# Redesigning a nanobody against plasmid stabilization protein, round by round

The target is plasmid stabilization protein from Verrucomicrobiales, possibly one domain of it: MSKDKLPFRLHPEADREAIAATKWITEDDPYQGSLFKDALTSAIRKAQEQWTIYRVFDGEYRKIRVGKFTYAIIFRVQNEEIQILAVMHLHRKPGYWKERSETWSE

The starting binder is a nanobody, with residues numbered sequentially along the chain shown: QVQLVESGGGLVQAGGSLRLSCAASGITVSKNIMAWYRQDPGKQRALVARILRVGITDYDDSVKGRFTISRDNAKNTVHLQMNSLKPEDTAVYYCNAWDIDTGVDYWGQGTQVTVSS

Predicted complex (target, then binder):
Amino acid sequence: MSKDKLPFRLHPEADREAIAATKWITEDDPYQGSLFKDALTSAIRKAQEQWTIYRVFDGEYRKIRVGKFTYAIIFRVQNEEIQILAVMHLHRKPGYWKERSETWSE
Amino acid sequence: QVQLVESGGGLVQAGGSLRLSCAASGITVSKNIMAWYRQDPGKQRALVARILRVGITDYDDSVKGRFTISRDNAKNTVHLQMNSLKPEDTAVYYCNAWDIDTGVDYWGQGTQVTVSS
């Protein structure tokens, strides 16, 4: 029945951002840290299953907010794959992650 | 040197459960993306479950709700709890560690899981 779930990859810098965000939130409130991880899991799953409803912005990039937290995942869809470029804090200037998409290799 | 040693495979009847373990040395499981893959005869290895460094898990749709990946950072091990097993789950299961900074994959030798009907 579920035939449209795409695999995902996480850019090394996006991985570091996810760890840093989770650590920061957890040190403030471990319960909120747990909720953030659940919300991040849900955001990634939405990208994998429903990426088409998250319209592109600034070219090829799409974003999904991480629950009610001040973070979003920034991703693109290429080669039938969800490529997560950032776990971005919403107060940062958008676009800093574009170099990741141009230099990303396996 | 890096070693991943799987254990816990075996023969089980359909509907049963198994718990696979992967003991890691030479790497720290919490600093790698850890995964379980399985391989049917004549096919390529397929992702079963993955746990990211942040602790987020990802499952193949065919096992979601039945299998659970977890890691024990103190023992430097990764587990796959497999419940409600089906004959279709019969395969060799491999532990994988992926260092996303270097791109290097590490693989165990595999453990056989056989589910009889």

Structures and changes in binding alike are computed predictions here; none of them was measured.

## 1. Valine 54 to glycine

The model suggested that the mutation of valine 54 to glycine left affinity for the target far lower than before. Val54 sat in the binder's CDR2 loop, where its side chain nestled against Ala18, Ile19 and Thr22 on a target helix. Glycine has no side chain to fill that space, and the model settled on no trustworthy placement for the variant. The likely reason is the lost nonpolar contact. The starting design stayed the current lead.

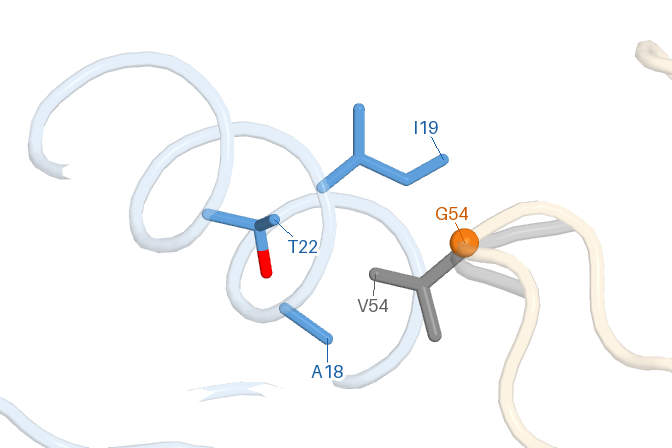
Valine 54 to glycine, laid onto the earlier design's pose, with the old side chain in gray, the new residue in orange and the target's Ala18, Ile19 and Thr22 in blue. Only one of the repeated predictions is pictured each time, with dashes for its possible hydrogen bonds; the text goes by what most predictions agree on, which may be fewer bonds.

## 2. Arginine 50 to leucine

In this computation, changing arginine 50 to leucine rendered the binder much less sticky toward the target. Arg50, also in CDR2, used its side chain to hydrogen-bond to the backbone of the target's Phe8, on a strand, and lay against that residue as well. Leucine could still offer a greasy surface to Phe8, but it cannot form a side-chain hydrogen bond, which probably mattered. No reliable pose emerged, so its new contacts are unknown. The lead did not change.

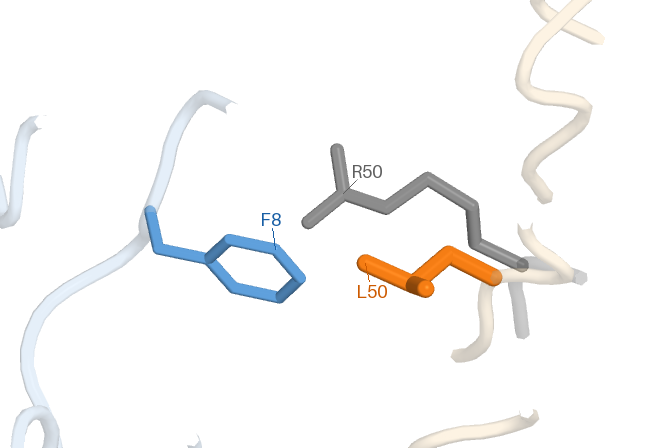
Arginine 50 to leucine, with the target's Phe8.

## 3. Leucine 52 to tyrosine, with aspartate 101 to serine

In the variant carrying both leucine 52 to tyrosine and aspartate 101 to serine, predicted recognition of the target was far poorer. Leu52, in CDR2, had rested on the target's Phe8. Asp101, in CDR3, had formed a salt bridge with Arg16 on a target helix. Serine is uncharged and cannot replace that salt bridge, while tyrosine is bulkier and more polar than leucine. Either change could have done the harm, and this round cannot separate them. The modelled complex was too uncertain to read contacts from, and the starting design remained in front.

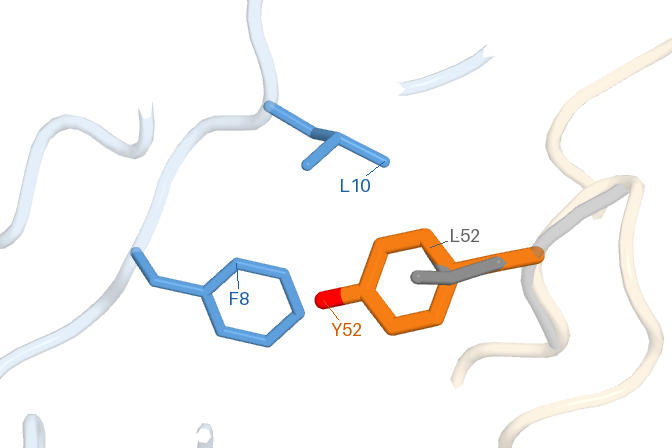
Leucine 52 to tyrosine, laid onto the earlier design's pose, with the target's Phe8 and Leu10.

## 4. Leucine 52 to tyrosine, with threonine 57 to alanine

When leucine 52 to tyrosine and threonine 57 to alanine were introduced together into the current lead, predicted binding to the target declined sharply. Leu52 again gave up its place against the target's Phe8. Thr57, further along CDR2, had no steady contact with the target to lose. That makes the larger, more polar tyrosine the likelier culprit, though it was not tested alone. Once more the model gave no dependable pose, and the lead was kept.

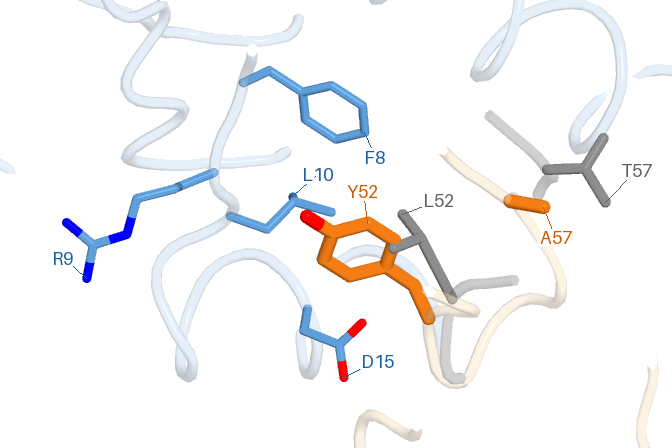
Leucine 52 to tyrosine and threonine 57 to alanine, with the target's Phe8, Arg9, Leu10 and Asp15.

## 5. Arginine 53 to valine

The model suggested that the mutation of arginine 53 to valine left affinity for the target far lower than before. In CDR2, Arg53 formed a salt bridge with the target's Asp15 and lay against Ile19, both on a helix. It also sat near Arg16, a like charge that should repel it somewhat. Valine would remove that repulsion, but it would also leave Asp15 without its partner, and the second effect probably dominated. The variant's placement was not reliable. The starting design still led.

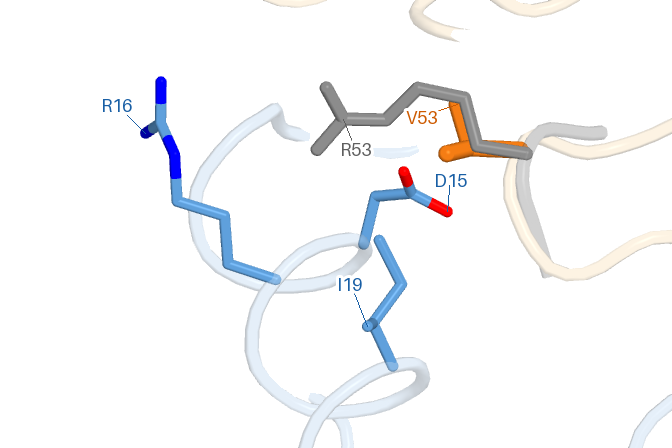
Arginine 53 to valine, with the target's Asp15, Arg16 and Ile19.

## 6. Isoleucine 33 to glutamate

In this computation, changing isoleucine 33 to glutamate rendered the binder stickier toward the target. Residue 33 lies in CDR1 and had no steady contact with the target either before or after the mutation. The modelled changes appeared elsewhere: the binder's Leu52 gained a contact with the target's Leu10, while Ile56 lost one with Thr41. These small shifts do not clearly explain the gain. The glutamate was carried forward, and this variant became the current lead.

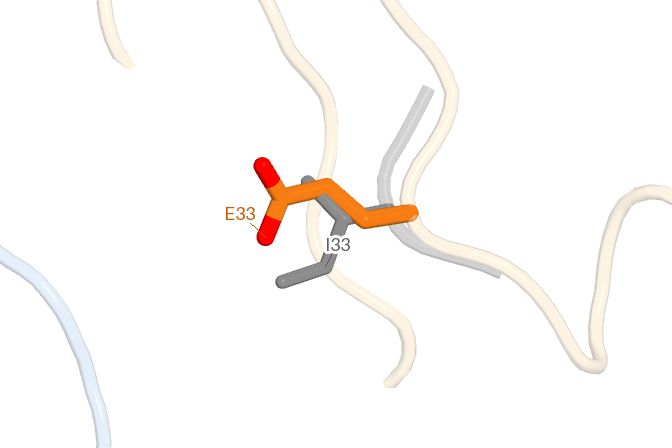
Isoleucine 33 to glutamate, with no target residue close enough to be drawn.

## 7. Asparagine 32 to tyrosine, with tyrosine 59 to leucine

In the variant combining asparagine 32 to tyrosine with tyrosine 59 to leucine, predicted recognition of the target was better. Residue 32, in CDR1, touched nothing steadily on the target before or after. Tyr59, in CDR2, had made a hydrogen bond through its backbone to the target's Lys5, in a loop; Leu59 kept only a glancing contact there. Losing a hydrogen bond would not be expected to help, so the contacts leave the improvement unexplained, and the two mutations cannot be given separate credit. Both were carried forward in the new lead.

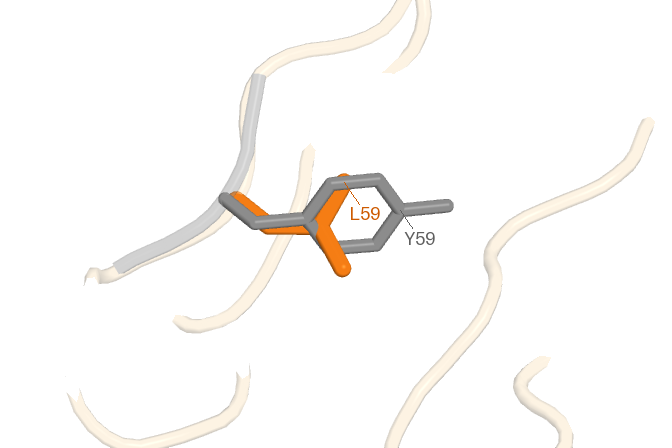
Tyrosine 59 to leucine, with no target residue close enough to be drawn.

## 8. Isoleucine 56 to leucine

When isoleucine 56 to leucine was introduced into the current lead, predicted binding to the target declined. By this point Ile56, in CDR2, lay against Lys37 and Leu40 on a target helix. Leu56 kept Leu40 but exchanged Lys37 for Thr41. The two side chains are equally large and equally greasy, so their different branching may be what altered the fit. The lead from round 7 was retained.

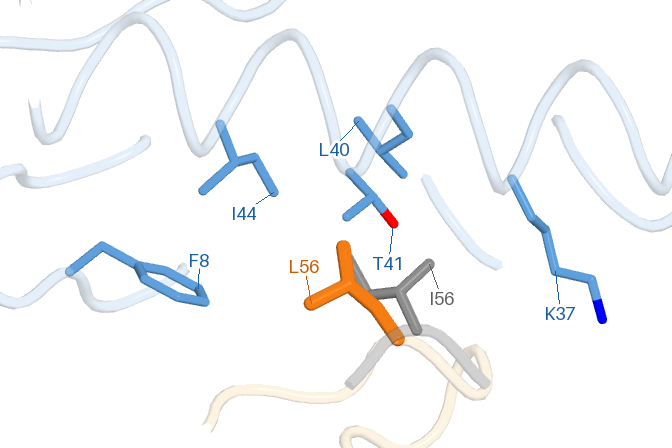
Isoleucine 56 to leucine, with the target's Phe8, Lys37, Leu40, Thr41 and Ile44.

## 9. Leucine 52 to isoleucine

The model suggested that the mutation of leucine 52 to isoleucine left affinity for the target lower than before. Leu52 had been touching both Phe8 and Leu10 on the target's strand; Ile52 held on to Leu10 only. Nearby, the binder's Ile56 moved from Lys37 to Thr41. Losing the nonpolar contact with Phe8 is a plausible cause, since isoleucine matches leucine in size but not in shape. The lead was unchanged.

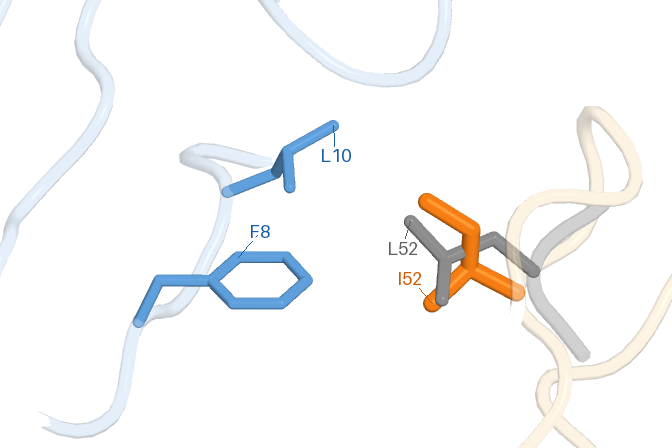
Leucine 52 to isoleucine, with the target's Phe8 and Leu10.

## 10. Arginine 53 to leucine

In this computation, changing arginine 53 to leucine rendered the binder much less sticky toward the target. The position was the one tried with valine in round 5, and Arg53 still held its salt bridge with Asp15 and its contact with Ile19. Leucine is larger than valine but just as uncharged, so it too would leave Asp15 unpaired, the probable reason for the drop. The model again found no convincing pose, and the lead stood.

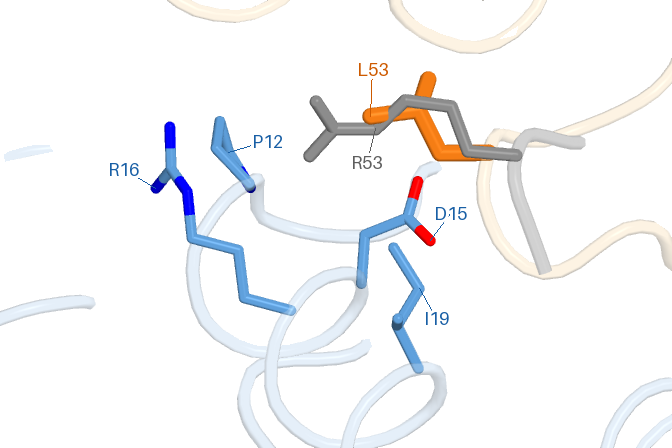
Arginine 53 to leucine, with the target's Pro12, Asp15, Arg16 and Ile19.

## 11. Valine 54 to tyrosine

In the valine 54 to tyrosine variant, predicted recognition of the target was far poorer. Val54 still occupied its spot against Ala18, Ile19 and Thr22. Where glycine had offered too little in round 1, tyrosine brought a large aromatic ring, which may simply have been too big for the space. Its actual contacts cannot be described, because the predicted arrangement was not dependable. The mutation was not kept.

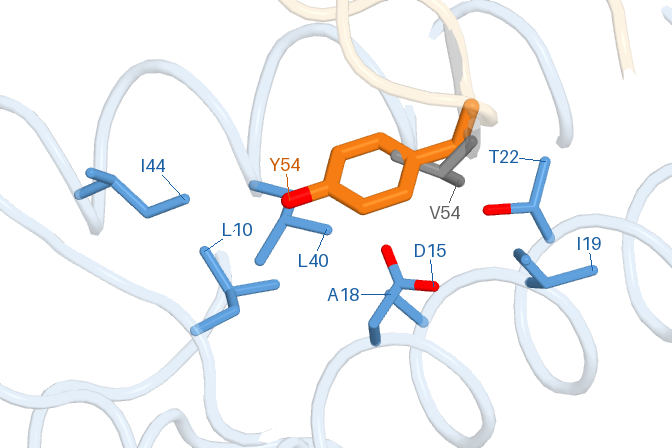
Valine 54 to tyrosine, with the target's Leu10, Asp15, Ala18, Ile19, Thr22, Leu40 and Ile44.

## 12. Glycine 103 to arginine

When glycine 103 to arginine was introduced into the current lead, predicted binding to the target improved. Gly103, in CDR3, had made no steady contact. Arg103 came lightly up against Trp104, Ser105 and Glu106 in a loop of the target. Arginine's positive charge may be favorable near the negative Glu106, although no salt bridge was modelled. The arginine was carried forward, giving a new lead.

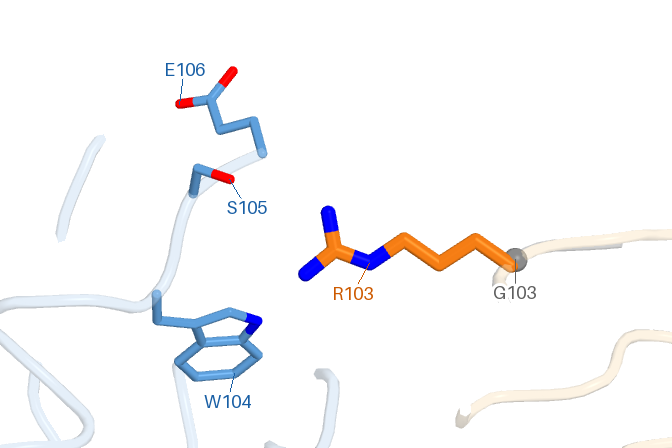
Glycine 103 to arginine, with the target's Trp104, Ser105 and Glu106.

## 13. Arginine 50 to tyrosine, with aspartate 58 to methionine

The model suggested that combining arginine 50 to tyrosine with aspartate 58 to methionine left affinity for the target far lower than before. Both residues belong to CDR2 and both lay against the target's Phe8, with Arg50 also hydrogen-bonding to that residue's backbone. Leucine at position 50 had fared just as badly in round 2, so losing arginine is a reasonable suspect, but the methionine may have contributed. No trustworthy pose was available to settle the matter. The lead from round 12 stayed.

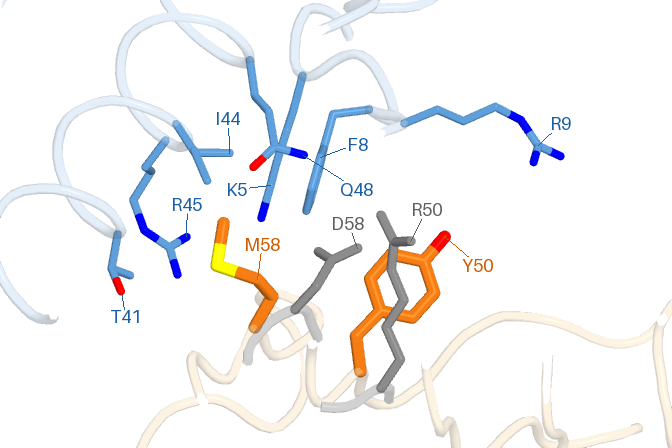
Arginine 50 to tyrosine and aspartate 58 to methionine, with the target's Lys5, Phe8, Arg9, Thr41, Ile44, Arg45 and Gln48.

## 14. Arginine 53 to phenylalanine

In this computation, changing arginine 53 to phenylalanine rendered the binder much less sticky toward the target. Phenylalanine is bulky and aromatic, unlike the valine and leucine tried here earlier, but it shares their lack of charge. The salt bridge between Arg53 and the target's Asp15 would again be lost, which remains the simplest explanation. The pose was too uncertain to show what the ring touched. The lead held.

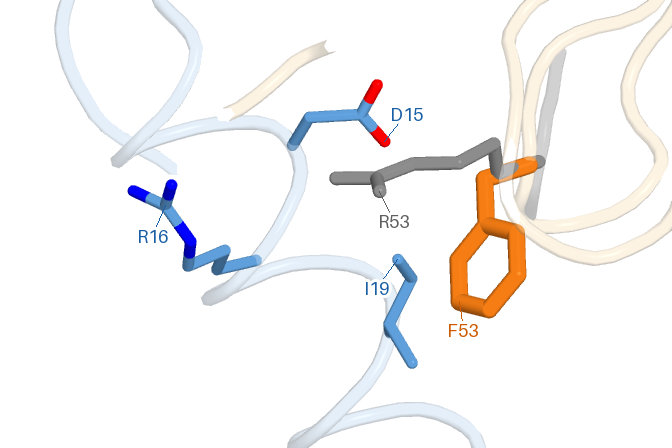
Arginine 53 to phenylalanine, with the target's Asp15, Arg16 and Ile19.

## 15. Leucine 52 to methionine, with aspartate 58 to leucine

In the variant with leucine 52 to methionine and aspartate 58 to leucine, predicted recognition of the target was poorer. The contacts barely moved: Met52 still lay against Phe8 and Leu10, Leu58 still lay against Phe8, and the binder's Ile56 gained Thr41. Nothing there accounts for the loss. One possibility is that removing the negative charge of Asp58 was costly, but the paired mutations cannot be told apart. The lead was unchanged.

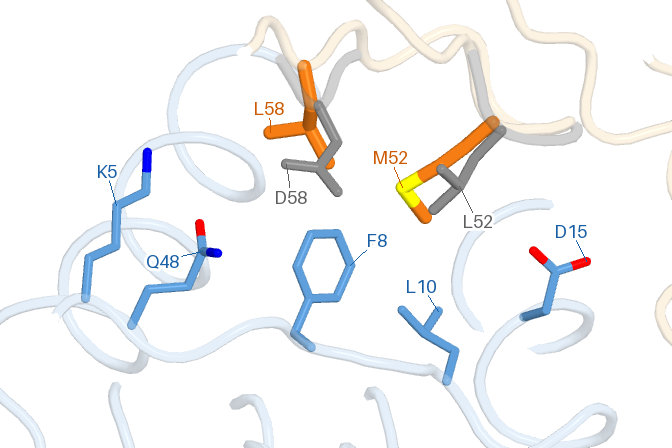
Leucine 52 to methionine and aspartate 58 to leucine, with the target's Lys5, Phe8, Leu10, Asp15 and Gln48.

## 16. Valine 54 to proline

When valine 54 to proline was introduced into the current lead, predicted binding to the target declined sharply. Pro54 kept Ala18 and Ile19, lost Thr22 and picked up Asp15. So modest a change in contacts does not explain so large a drop; proline's rigidity may have disturbed the CDR2 loop. The lead was kept.

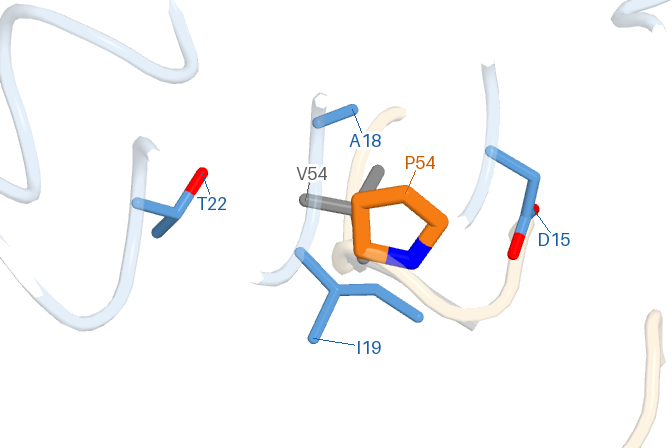
Valine 54 to proline, with the target's Asp15, Ala18, Ile19 and Thr22.

## The final design

The best design overall was the lead from round 12, which carries isoleucine 33 to glutamate, asparagine 32 to tyrosine, tyrosine 59 to leucine and glycine 103 to arginine. Its predicted binding was far better than the starting design's, and its modelled interface was a confident one.

The final sequence is: QVQLVESGGGLVQAGGSLRLSCAASGITVSKYEMAWYRQDPGKQRALVARILRVGITDLDDSVKGRFTISRDNAKNTVHLQMNSLKPEDTAVYYCNAWDIDTRVDYWGQGTQVTVSS

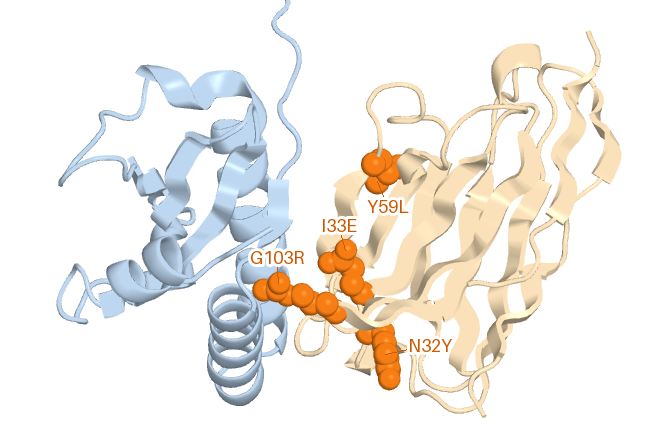
The whole final complex, with the target in pale blue, the binder in pale orange and the side chains that differ from the start as orange spheres.

## What this target wants from a binder

The predictions favor a CDR2 loop that keeps its charged and greasy side chains in their places. At position 53, they favor a positive charge to pair with the target's Asp15: three uncharged replacements of different sizes all brought large predicted losses. At position 54, they favor valine, a mid-sized nonpolar residue against Ala18, Ile19 and Thr22; glycine, tyrosine and proline all did badly.

Around the target's Phe8, arginine at position 50 looks important. Leucine alone was very damaging there, and tyrosine was too, though only in company with another change. Position 52 favors leucine. Isoleucine was worse by itself, while tyrosine and methionine failed only in pairs, so the case against them is less certain. Isoleucine at 56 was preferred to leucine, the only alternative tried.

Other charges deserve care. Asp101 pairs with the target's Arg16 and Asp61 with Lys5, but the first was changed only alongside another residue and the second never, so their value is inferred from their contacts. Asp58 is similarly unresolved.

Finally, the predicted gains came from positions with little or no direct contact: 33, the pair 32 and 59, and 103. The predictions favor leaving the CDR2 core alone and exploring its surroundings, including a positive side chain near the target's Glu106. Why the CDR1 changes might help remains open.